# Side-chain swaps in an antibody against a DUF4262 protein

The target is a DUF4262 domain-containing protein from Mycobacteriaceae.

Target sequence: MCSDYYDLLQGKIRKAGWTVQYVESDRPPYAYTIGLHDWDVPELLITGVSRQRGLRLLDAVARKLVSGEVLTPGQQVSLPDGPLVEVVEVGHPDVHMGWAVAFGGPDIEALQLVWADGRGRWPWSAQFVDGRATQPVLGCRTLGASWP

Starting antibody Fv, numbered sequentially along each chain: VH: EVQLQESGPSLVKPSQTLSLTCSVTGDSVDNFLWSWIRKFPGNKLEYMGYIFVRGPIVYHPSLKSRISITRDTSKNQYYLQLNSVTTEDTATYYCASDDGAVWGAGTTVTVSS VL: DIVLTQSPATLSVTPGDSVSLSCRASQSVRNQLHWYQQKSHESPRLLIKYASTLMSGIPSRFSGSGSGTDFTLSINSVETEDFGMYFCQQDYRHRLTFGGGTKLEIK

The predicted pose of the binder on its target:
């Protein structure tokens, strides 16, 4: 771990309550939260979005969680001024969310916000050939789950 | 340079609401974690609560039912309200910034009939 | 709540002495332990953040050490302006608490 960047992130978390790490690569970029664990809520992740959209959507959902709302895998939610989202548990936070694990430990809970596009298509929809390449899904869907 | 100034009454009657203002100069109220802290007679310090840059607020559990912290970006101010005060709320009240370790001078509030 | 226990409650010393002040947390706070000084008629001043990081403008005779539950503030060669109250404070998981304080006084 680079100690200077750790200190930068620690300062951001202390000031803001949490921060967002954006990851650029040759793959579709993604973003994830760092510090939501301290509020006893899951960390959040979103793939296939720009920096600005990722920050906005993650922050909006993070605020809901910190205020007491609960999201569970398989749940679908409609975000104000945003897409329809299905919640997927992230299978390997230690692989994808290194800084969130650095601050929250190896056992953090993490949820991916998988969004439907403007035509209502999901990455796993049969009619969306490049869906998973455009928006990688980093966990297994909770199919057929019904929560109270 | 960031500066903080508390203002409000020095005397409040039991059962009333204590209202204090922290005026911030030298930076925006939106850029820092801001807190209210009080010092009791006997030199005990207590964080009353604080508001994060992103907006969440954390209150001391013993105060949660009667405390409110808010901010007003247009006036660059923080506010504290403490409802239903008793003589045990007599203390020196400080506003403070965590990022610059900057504190106001404090204002002493006495709760008495 | 995480309880911070400071010891001793009072420490009487002569200028030039070197001293150590203890702060013990009831559960681990990792490195999220900070030290404040408060002199008579003044507001508290942050000396050390994150157990060992000296704040800008604080004399190098101050240092901090420890992690987890046991923390120490050290003053090498106490000067007359150092007398006053010292508080530890933790903010682990946004649950801020102060210790009861140690009074550093002239012998």

All structures and effects on binding described here are computed predictions, not measurements.

## Heavy-chain p.Arg54Gln and light-chain p.Asn31Gln

Q: Would this design be predicted to bind less well than its parent, the starting sequence?

A: Yes, less well, so the parent sequence stays. Heavy-chain Gln54 still touches target Ala16 and Trp18 but lacks arginine's salt bridge to target Asp59 and the hydrogen bonds to target Trp18 and Arg63. Light-chain Gln31 loses asparagine's hydrogen bond to target Gln10. Either swap could be responsible.

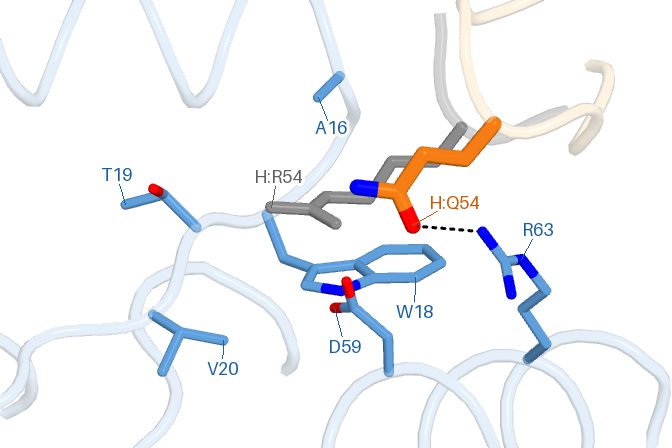
Heavy-chain p.Arg54Gln, with the old side chain gray, the new one orange, and target residues including Trp18, Asp59 and Arg63 blue. These views use one predicted model apiece and draw its polar contacts as dashes; a bond that most other predictions lack is treated as absent in the text.

## Heavy-chain p.Arg54Val

Q: Estimate whether p.Arg54Val improves, impairs or maintains binding.

A: It is predicted to impair binding and is dropped. At this CDR-H2 position, valine touches only target Ala16. Being short and uncharged, it presumably cannot replace an arginine that reaches target Asp59 and the Trp18 backbone.

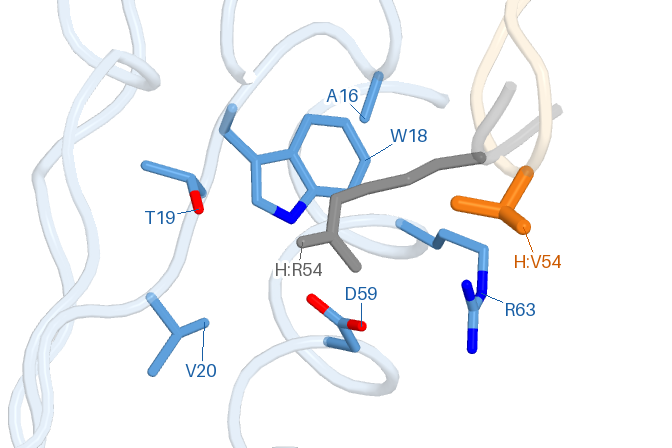
Heavy-chain p.Arg54Val with target Ala16, Trp18 and Asp59.

## Light-chain p.Leu96Phe

Q: Does p.Leu96Phe improve predicted recognition of the target?

A: Yes, predicted recognition improves, and this design becomes the parent sequence. Leucine at this CDR-L3 position has no lasting target contact, whereas phenylalanine lies against target Arg14. Aromatic rings pair well with arginine, which may outweigh a lost hydrogen bond between light-chain Arg93 and target His37.

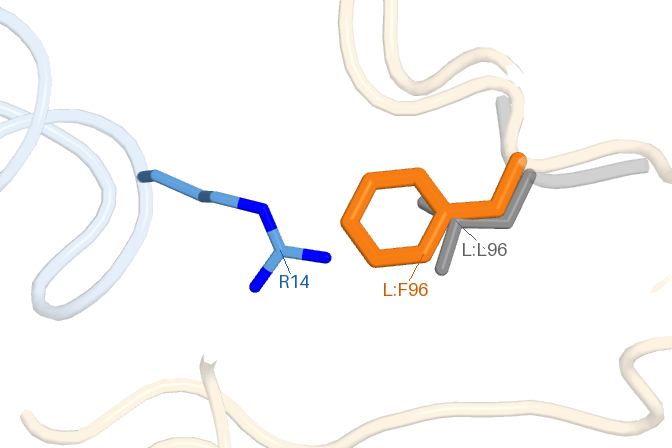
Light-chain p.Leu96Phe with target Arg14.

## Heavy-chain p.Pro56Phe and light-chain p.Phe96Trp

Q: Which way does predicted affinity move with these swaps?

A: It stays about level, and the parent sequence stands. Heavy-chain Phe56 keeps proline's contacts with target Trp18, Trp39 and Val66 and extends to Arg63 and Ser67. Light-chain Trp96 meets target Arg14 as phenylalanine does. The broader contact brings no evident gain, though the swaps could offset each other.

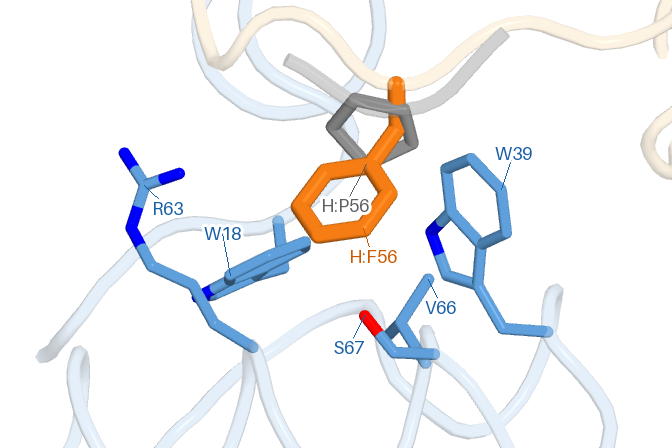
Heavy-chain p.Pro56Phe with target Trp18, Trp39, Arg63, Val66 and Ser67.

## Heavy-chain p.Phe52Asn

Q: After p.Phe52Asn, is the antibody expected to bind more or less avidly?

A: Far less avidly, by prediction, so the swap is dropped. The CDR-H2 phenylalanine rests against target Arg14, Ala16, Gly17 and Trp39. Asparagine only grazes target residues 14 to 17 and misses Trp39, while heavy-chain Leu33 loses target Lys15. This patch seems to need a broad nonpolar face.

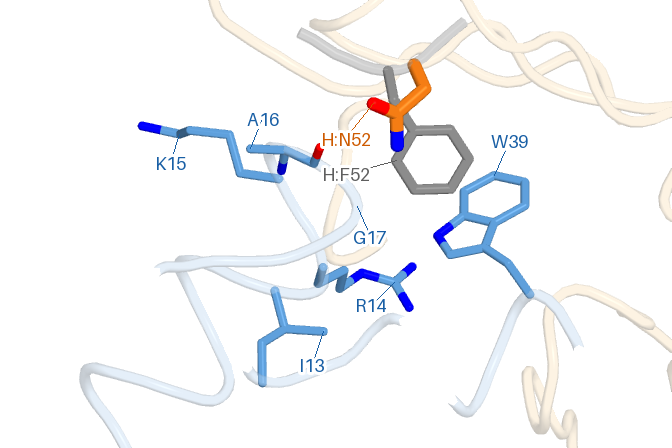
Heavy-chain p.Phe52Asn with target Arg14, Ala16, Gly17 and Trp39.

## Heavy-chain p.Phe52Leu and p.Arg54Thr

Q: Say what these swaps do to the modelled interaction.

A: They loosen it greatly in the model, and neither is kept. Heavy-chain Leu52 retains target Gly17 and Trp39 but loses Arg14 and Ala16. Heavy-chain Thr54 hydrogen-bonds to the target's Ala16 backbone but reaches neither Trp18 nor Asp59. Both smaller side chains may contribute.

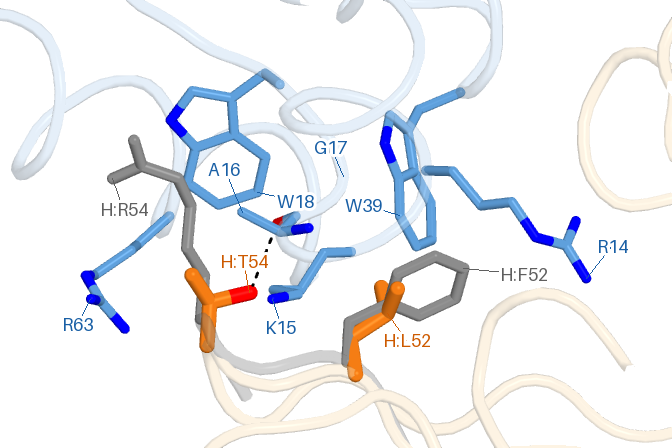
Heavy-chain p.Phe52Leu and p.Arg54Thr with target Ala16, Gly17, Trp18 and Trp39.

## Heavy-chain p.Pro56Ile and light-chain p.His94Asn

Q: Would this design be predicted to bind less well than the parent sequence?

A: No, it is predicted to bind better, and it becomes the parent sequence. Heavy-chain Ile56 meets the same target residues as proline: Trp18, Trp39 and Val66. Light-chain Asn94 still touches target Trp39 but gives up histidine's hydrogen bond to it and the contact with target Asp38. Meanwhile, heavy-chain Arg54 gains a hydrogen bond to the target's Ala16 backbone and settles against target Arg63. CDR-H2 may sit better, but neither swap can be credited alone.

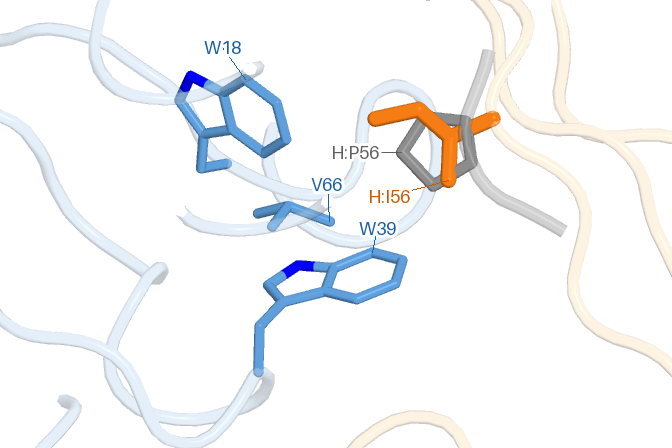
Heavy-chain p.Pro56Ile with target Trp18, Trp39 and Val66.

## Heavy-chain p.Arg54Lys and p.Asp98Trp

Q: Estimate whether this pair improves, impairs or maintains binding.

A: It is expected to impair binding severely and is dropped. Heavy-chain Lys54 preserves the salt bridge to target Asp59 but loses arginine's hydrogen bonds to the target backbone at Ala16 and Trp18. In CDR-H3, Trp98 leans on target Arg14 and Lys15, but its backbone no longer bonds to Arg14. Charge alone may be insufficient at position 54, or tryptophan may be too bulky at 98.

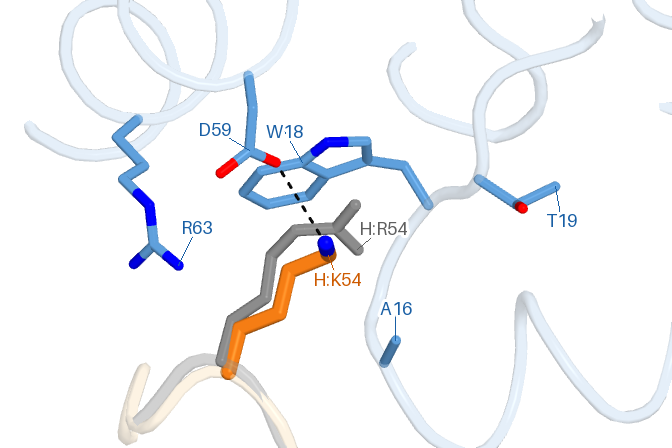
Heavy-chain p.Arg54Lys with target Ala16, Trp18 and Asp59.

## Heavy-chain p.Val53Thr and light-chain p.Arg93Lys

Q: Do these swaps improve predicted recognition of the target?

A: Yes, predicted recognition improves, and both enter the parent sequence. Heavy-chain Thr53 keeps valine's backbone hydrogen bond and contact with target Lys15 but loses target Ala16. Light-chain Lys93 keeps the salt bridge to target Asp40 and the contact with Asp38 while releasing target His37. These contacts do not explain the gain.

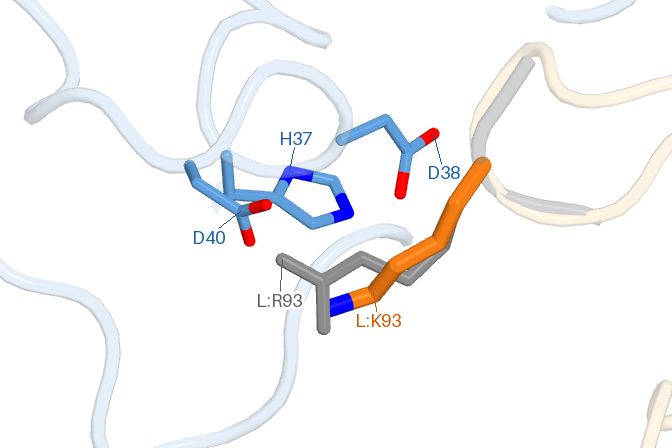
Light-chain p.Arg93Lys with target His37, Asp38 and Asp40.

## Heavy-chain p.Phe52Arg and p.Thr53Val

Q: Which way does predicted affinity move with this pair?

A: Sharply downward, so the parent sequence stays. Heavy-chain Arg52 bonds to the target's Arg14 backbone but loses Trp39, and heavy-chain Val53 lacks the backbone bond to target Lys15. Valine makes that bond in earlier designs, so suspicion falls mainly on the arginine, which brings positive charge near target Arg14 and Lys15.

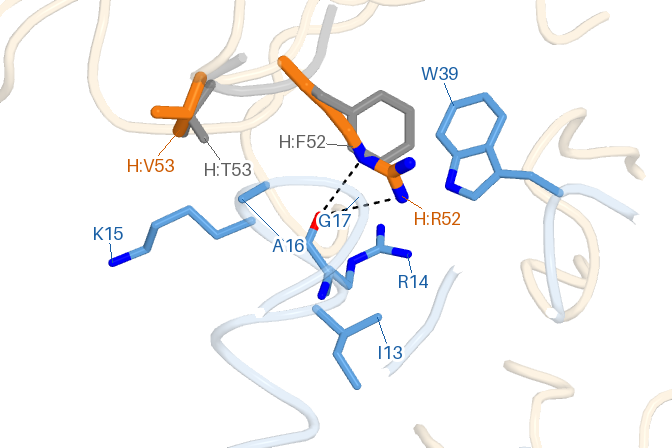
Heavy-chain p.Phe52Arg and p.Thr53Val with target Arg14, Lys15 and Trp39.

## Heavy-chain p.Leu33Gln and p.Phe52Asp

Q: After these swaps, is the antibody expected to bind more or less avidly?

A: Far less avidly, by prediction, and neither is kept. In the parent sequence, heavy-chain Leu33 touches target Lys15, and heavy-chain Phe52 covers target Ala16, Gly17 and Trp39. The new design cannot be placed reliably on the target, so its contacts are unknown. Losing the ring is a plausible cause, given p.Phe52Asn.

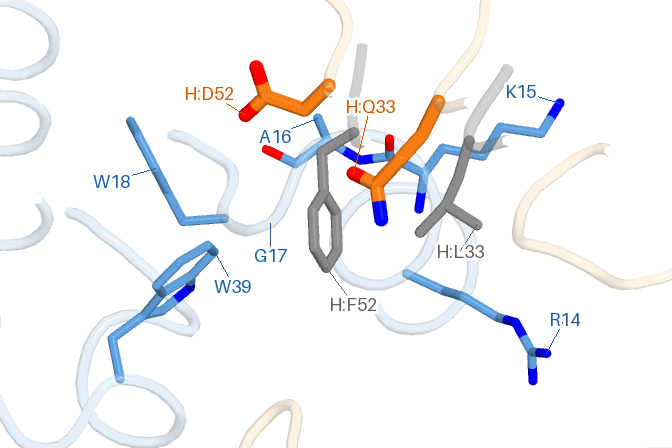
Heavy-chain p.Leu33Gln and p.Phe52Asp with target Lys15, Ala16, Gly17 and Trp39.

## Heavy-chain p.Arg54Trp and light-chain p.Asn94Ile

Q: Say what this pair does to the modelled interaction.

A: It loosens the modelled interaction greatly and is dropped. Heavy-chain Trp54 reaches target Asp59 and Arg63 but cannot form a salt bridge, and it loses target Trp18. Light-chain Ile94 touches target Trp39 as asparagine does. Bulk seems a poor substitute for arginine's chemistry, though the isoleucine may also cost something.

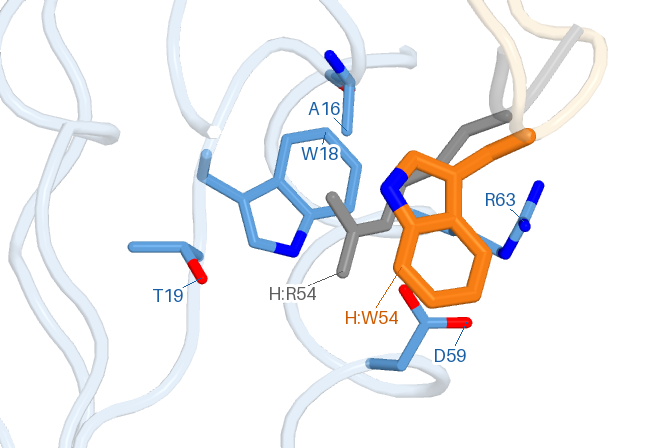
Heavy-chain p.Arg54Trp with target Trp18, Asp59 and Arg63.

## Heavy-chain p.Leu33Glu

Q: Would the p.Leu33Glu design be predicted to bind less well than the parent sequence?

A: No, about as well, and the parent sequence stands. This CDR-H1 glutamate keeps leucine's contact with target Lys15 and adds a salt bridge to it. Around target Arg14, heavy-chain Tyr50 and Phe52 gain contacts while heavy-chain Asp98 and light-chain Phe96 lose theirs. These changes may cancel out.

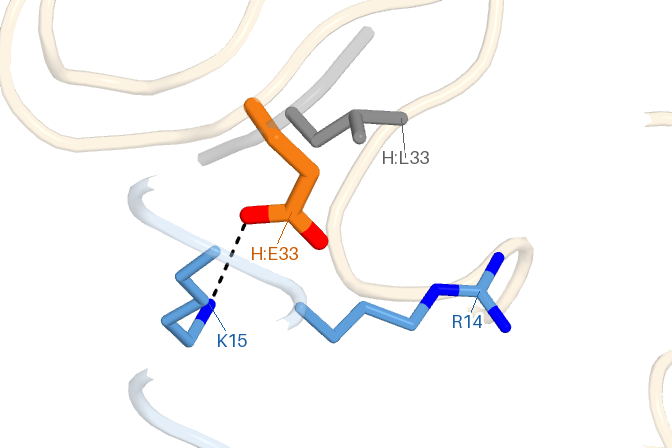
Heavy-chain p.Leu33Glu with target Arg14 and Lys15.

## Heavy-chain p.Asp98Asn

Q: Estimate whether p.Asp98Asn improves, impairs or maintains binding.

A: It is predicted to maintain binding, leaving the parent sequence unchanged. Both residues touch target Lys15 and bond to target Arg14 through their own backbone. The aspartate forms a salt bridge with Arg14 in the starting design but not in this parent, which may be why its charge seems dispensable.

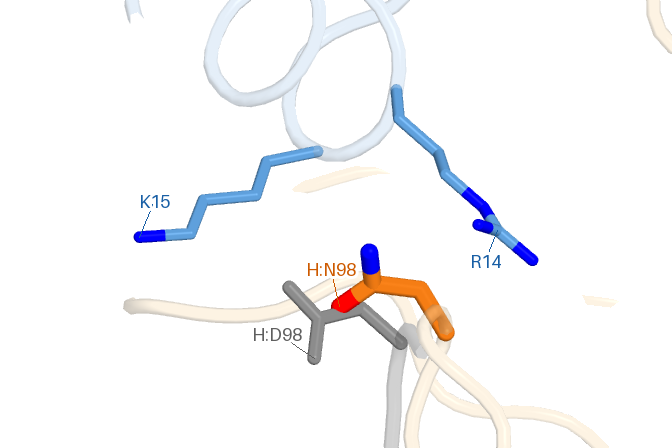
Heavy-chain p.Asp98Asn with target Arg14 and Lys15.

## Heavy-chain p.Phe52Leu and p.Arg54Thr in the current parent

Q: Do these swaps improve predicted recognition in this background?

A: No, predicted recognition again worsens greatly, and both are dropped. Heavy-chain Leu52 now touches target Lys15, Ala16 and Trp39 but loses Gly17. Heavy-chain Thr54 again misses target Trp18 and Asp59. The intervening swaps apparently cannot compensate.

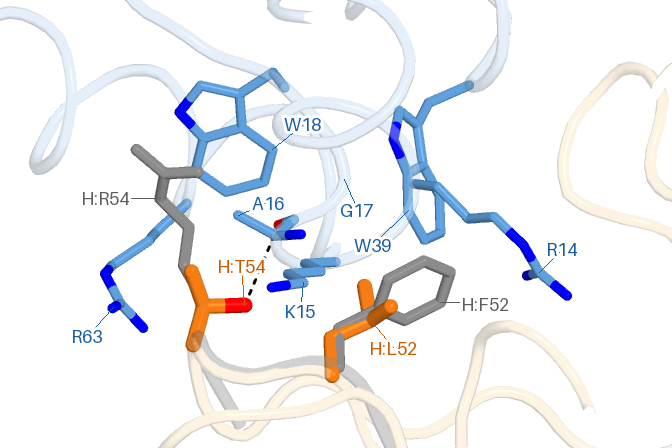
Heavy-chain p.Phe52Leu and p.Arg54Thr with target Lys15, Gly17, Trp18 and Trp39.

## Heavy-chain p.Thr53Gly and light-chain p.Asp91Val

Q: Which way does predicted affinity move with these swaps?

A: Steeply downward, so neither is kept. Heavy-chain Gly53 only brushes target Lys15 and loses the backbone bond, perhaps because glycine makes the loop more flexible. Light-chain Val91 forfeits aspartate's salt bridge to target Arg14 and finds no stable partner. Contacts with target Trp39 and Phe103 also drop away elsewhere. Either swap could drive the loss.

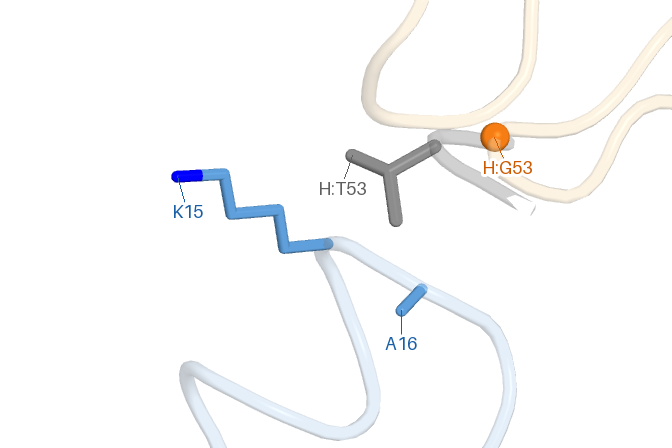
Heavy-chain p.Thr53Gly with target Lys15 and Ala16.

## Heavy-chain p.Thr53Pro and p.Arg54Ile

Q: After these swaps, is the antibody expected to bind more or less avidly?

A: Much less avidly, by prediction, and the parent sequence stays. No reliable complex emerges, so any explanation rests on chemistry. Proline restricts the backbone and lacks an amide hydrogen, which could disrupt the backbone bond to target Lys15. Isoleucine cannot replace arginine's salt bridge to target Asp59.

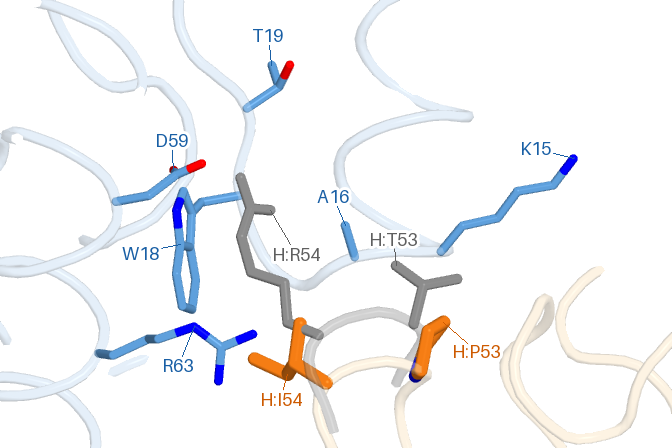
Heavy-chain p.Thr53Pro and p.Arg54Ile with target Lys15, Trp18 and Asp59.

## The resulting design

The best design carries heavy-chain p.Val53Thr and p.Pro56Ile with light-chain p.Arg93Lys, p.His94Asn and p.Leu96Phe. It is predicted to bind far better than the starting antibody, through a confidently modelled interface.

Final sequence: VH: EVQLQESGPSLVKPSQTLSLTCSVTGDSVDNFLWSWIRKFPGNKLEYMGYIFTRGIIVYHPSLKSRISITRDTSKNQYYLQLNSVTTEDTATYYCASDDGAVWGAGTTVTVSS VL: DIVLTQSPATLSVTPGDSVSLSCRASQSVRNQLHWYQQKSHESPRLLIKYASTLMSGIPSRFSGSGSGTDFTLSINSVETEDFGMYFCQQDYKNRFTFGGGTKLEIK

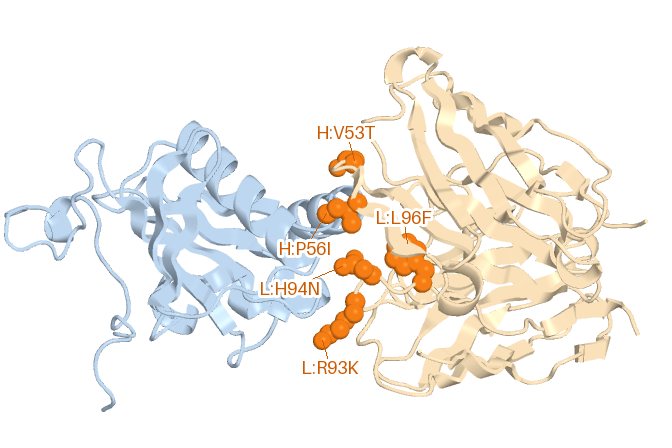
The final complex, with the target pale blue, the antibody pale orange and side chains that differ from the start as orange spheres.

## What this target wants from a binder

The predictions favor an interface built around heavy-chain CDR-H2. Its Phe52 covers target Ala16, Gly17 and Trp39, and its Arg54 pairs with target Asp59 while bonding to the target backbone. Between them, Thr53 holds target Lys15 backbone to backbone, and nearby the nonpolar heavy-chain Ile56 meets target Trp18, Trp39 and Val66.

On the light chain, they favor an aromatic ring at 96 and an acidic residue at 91, both facing target Arg14. The best design also has a positive side chain at 93 for target Asp40 and asparagine at 94 beside target Trp39. Among the retained swaps, only p.Leu96Phe shows its benefit in isolation.

The predictions argue against replacing heavy-chain Phe52 or Arg54, since every design that does so fares worse. Paired swaps also cast doubt on glycine or proline at heavy-chain 53, tryptophan at heavy-chain 98 and valine at light-chain 91. Enlarging heavy-chain 56 and light-chain 96 together, or adding a salt bridge at heavy-chain 33, gives no clear gain in predicted binding.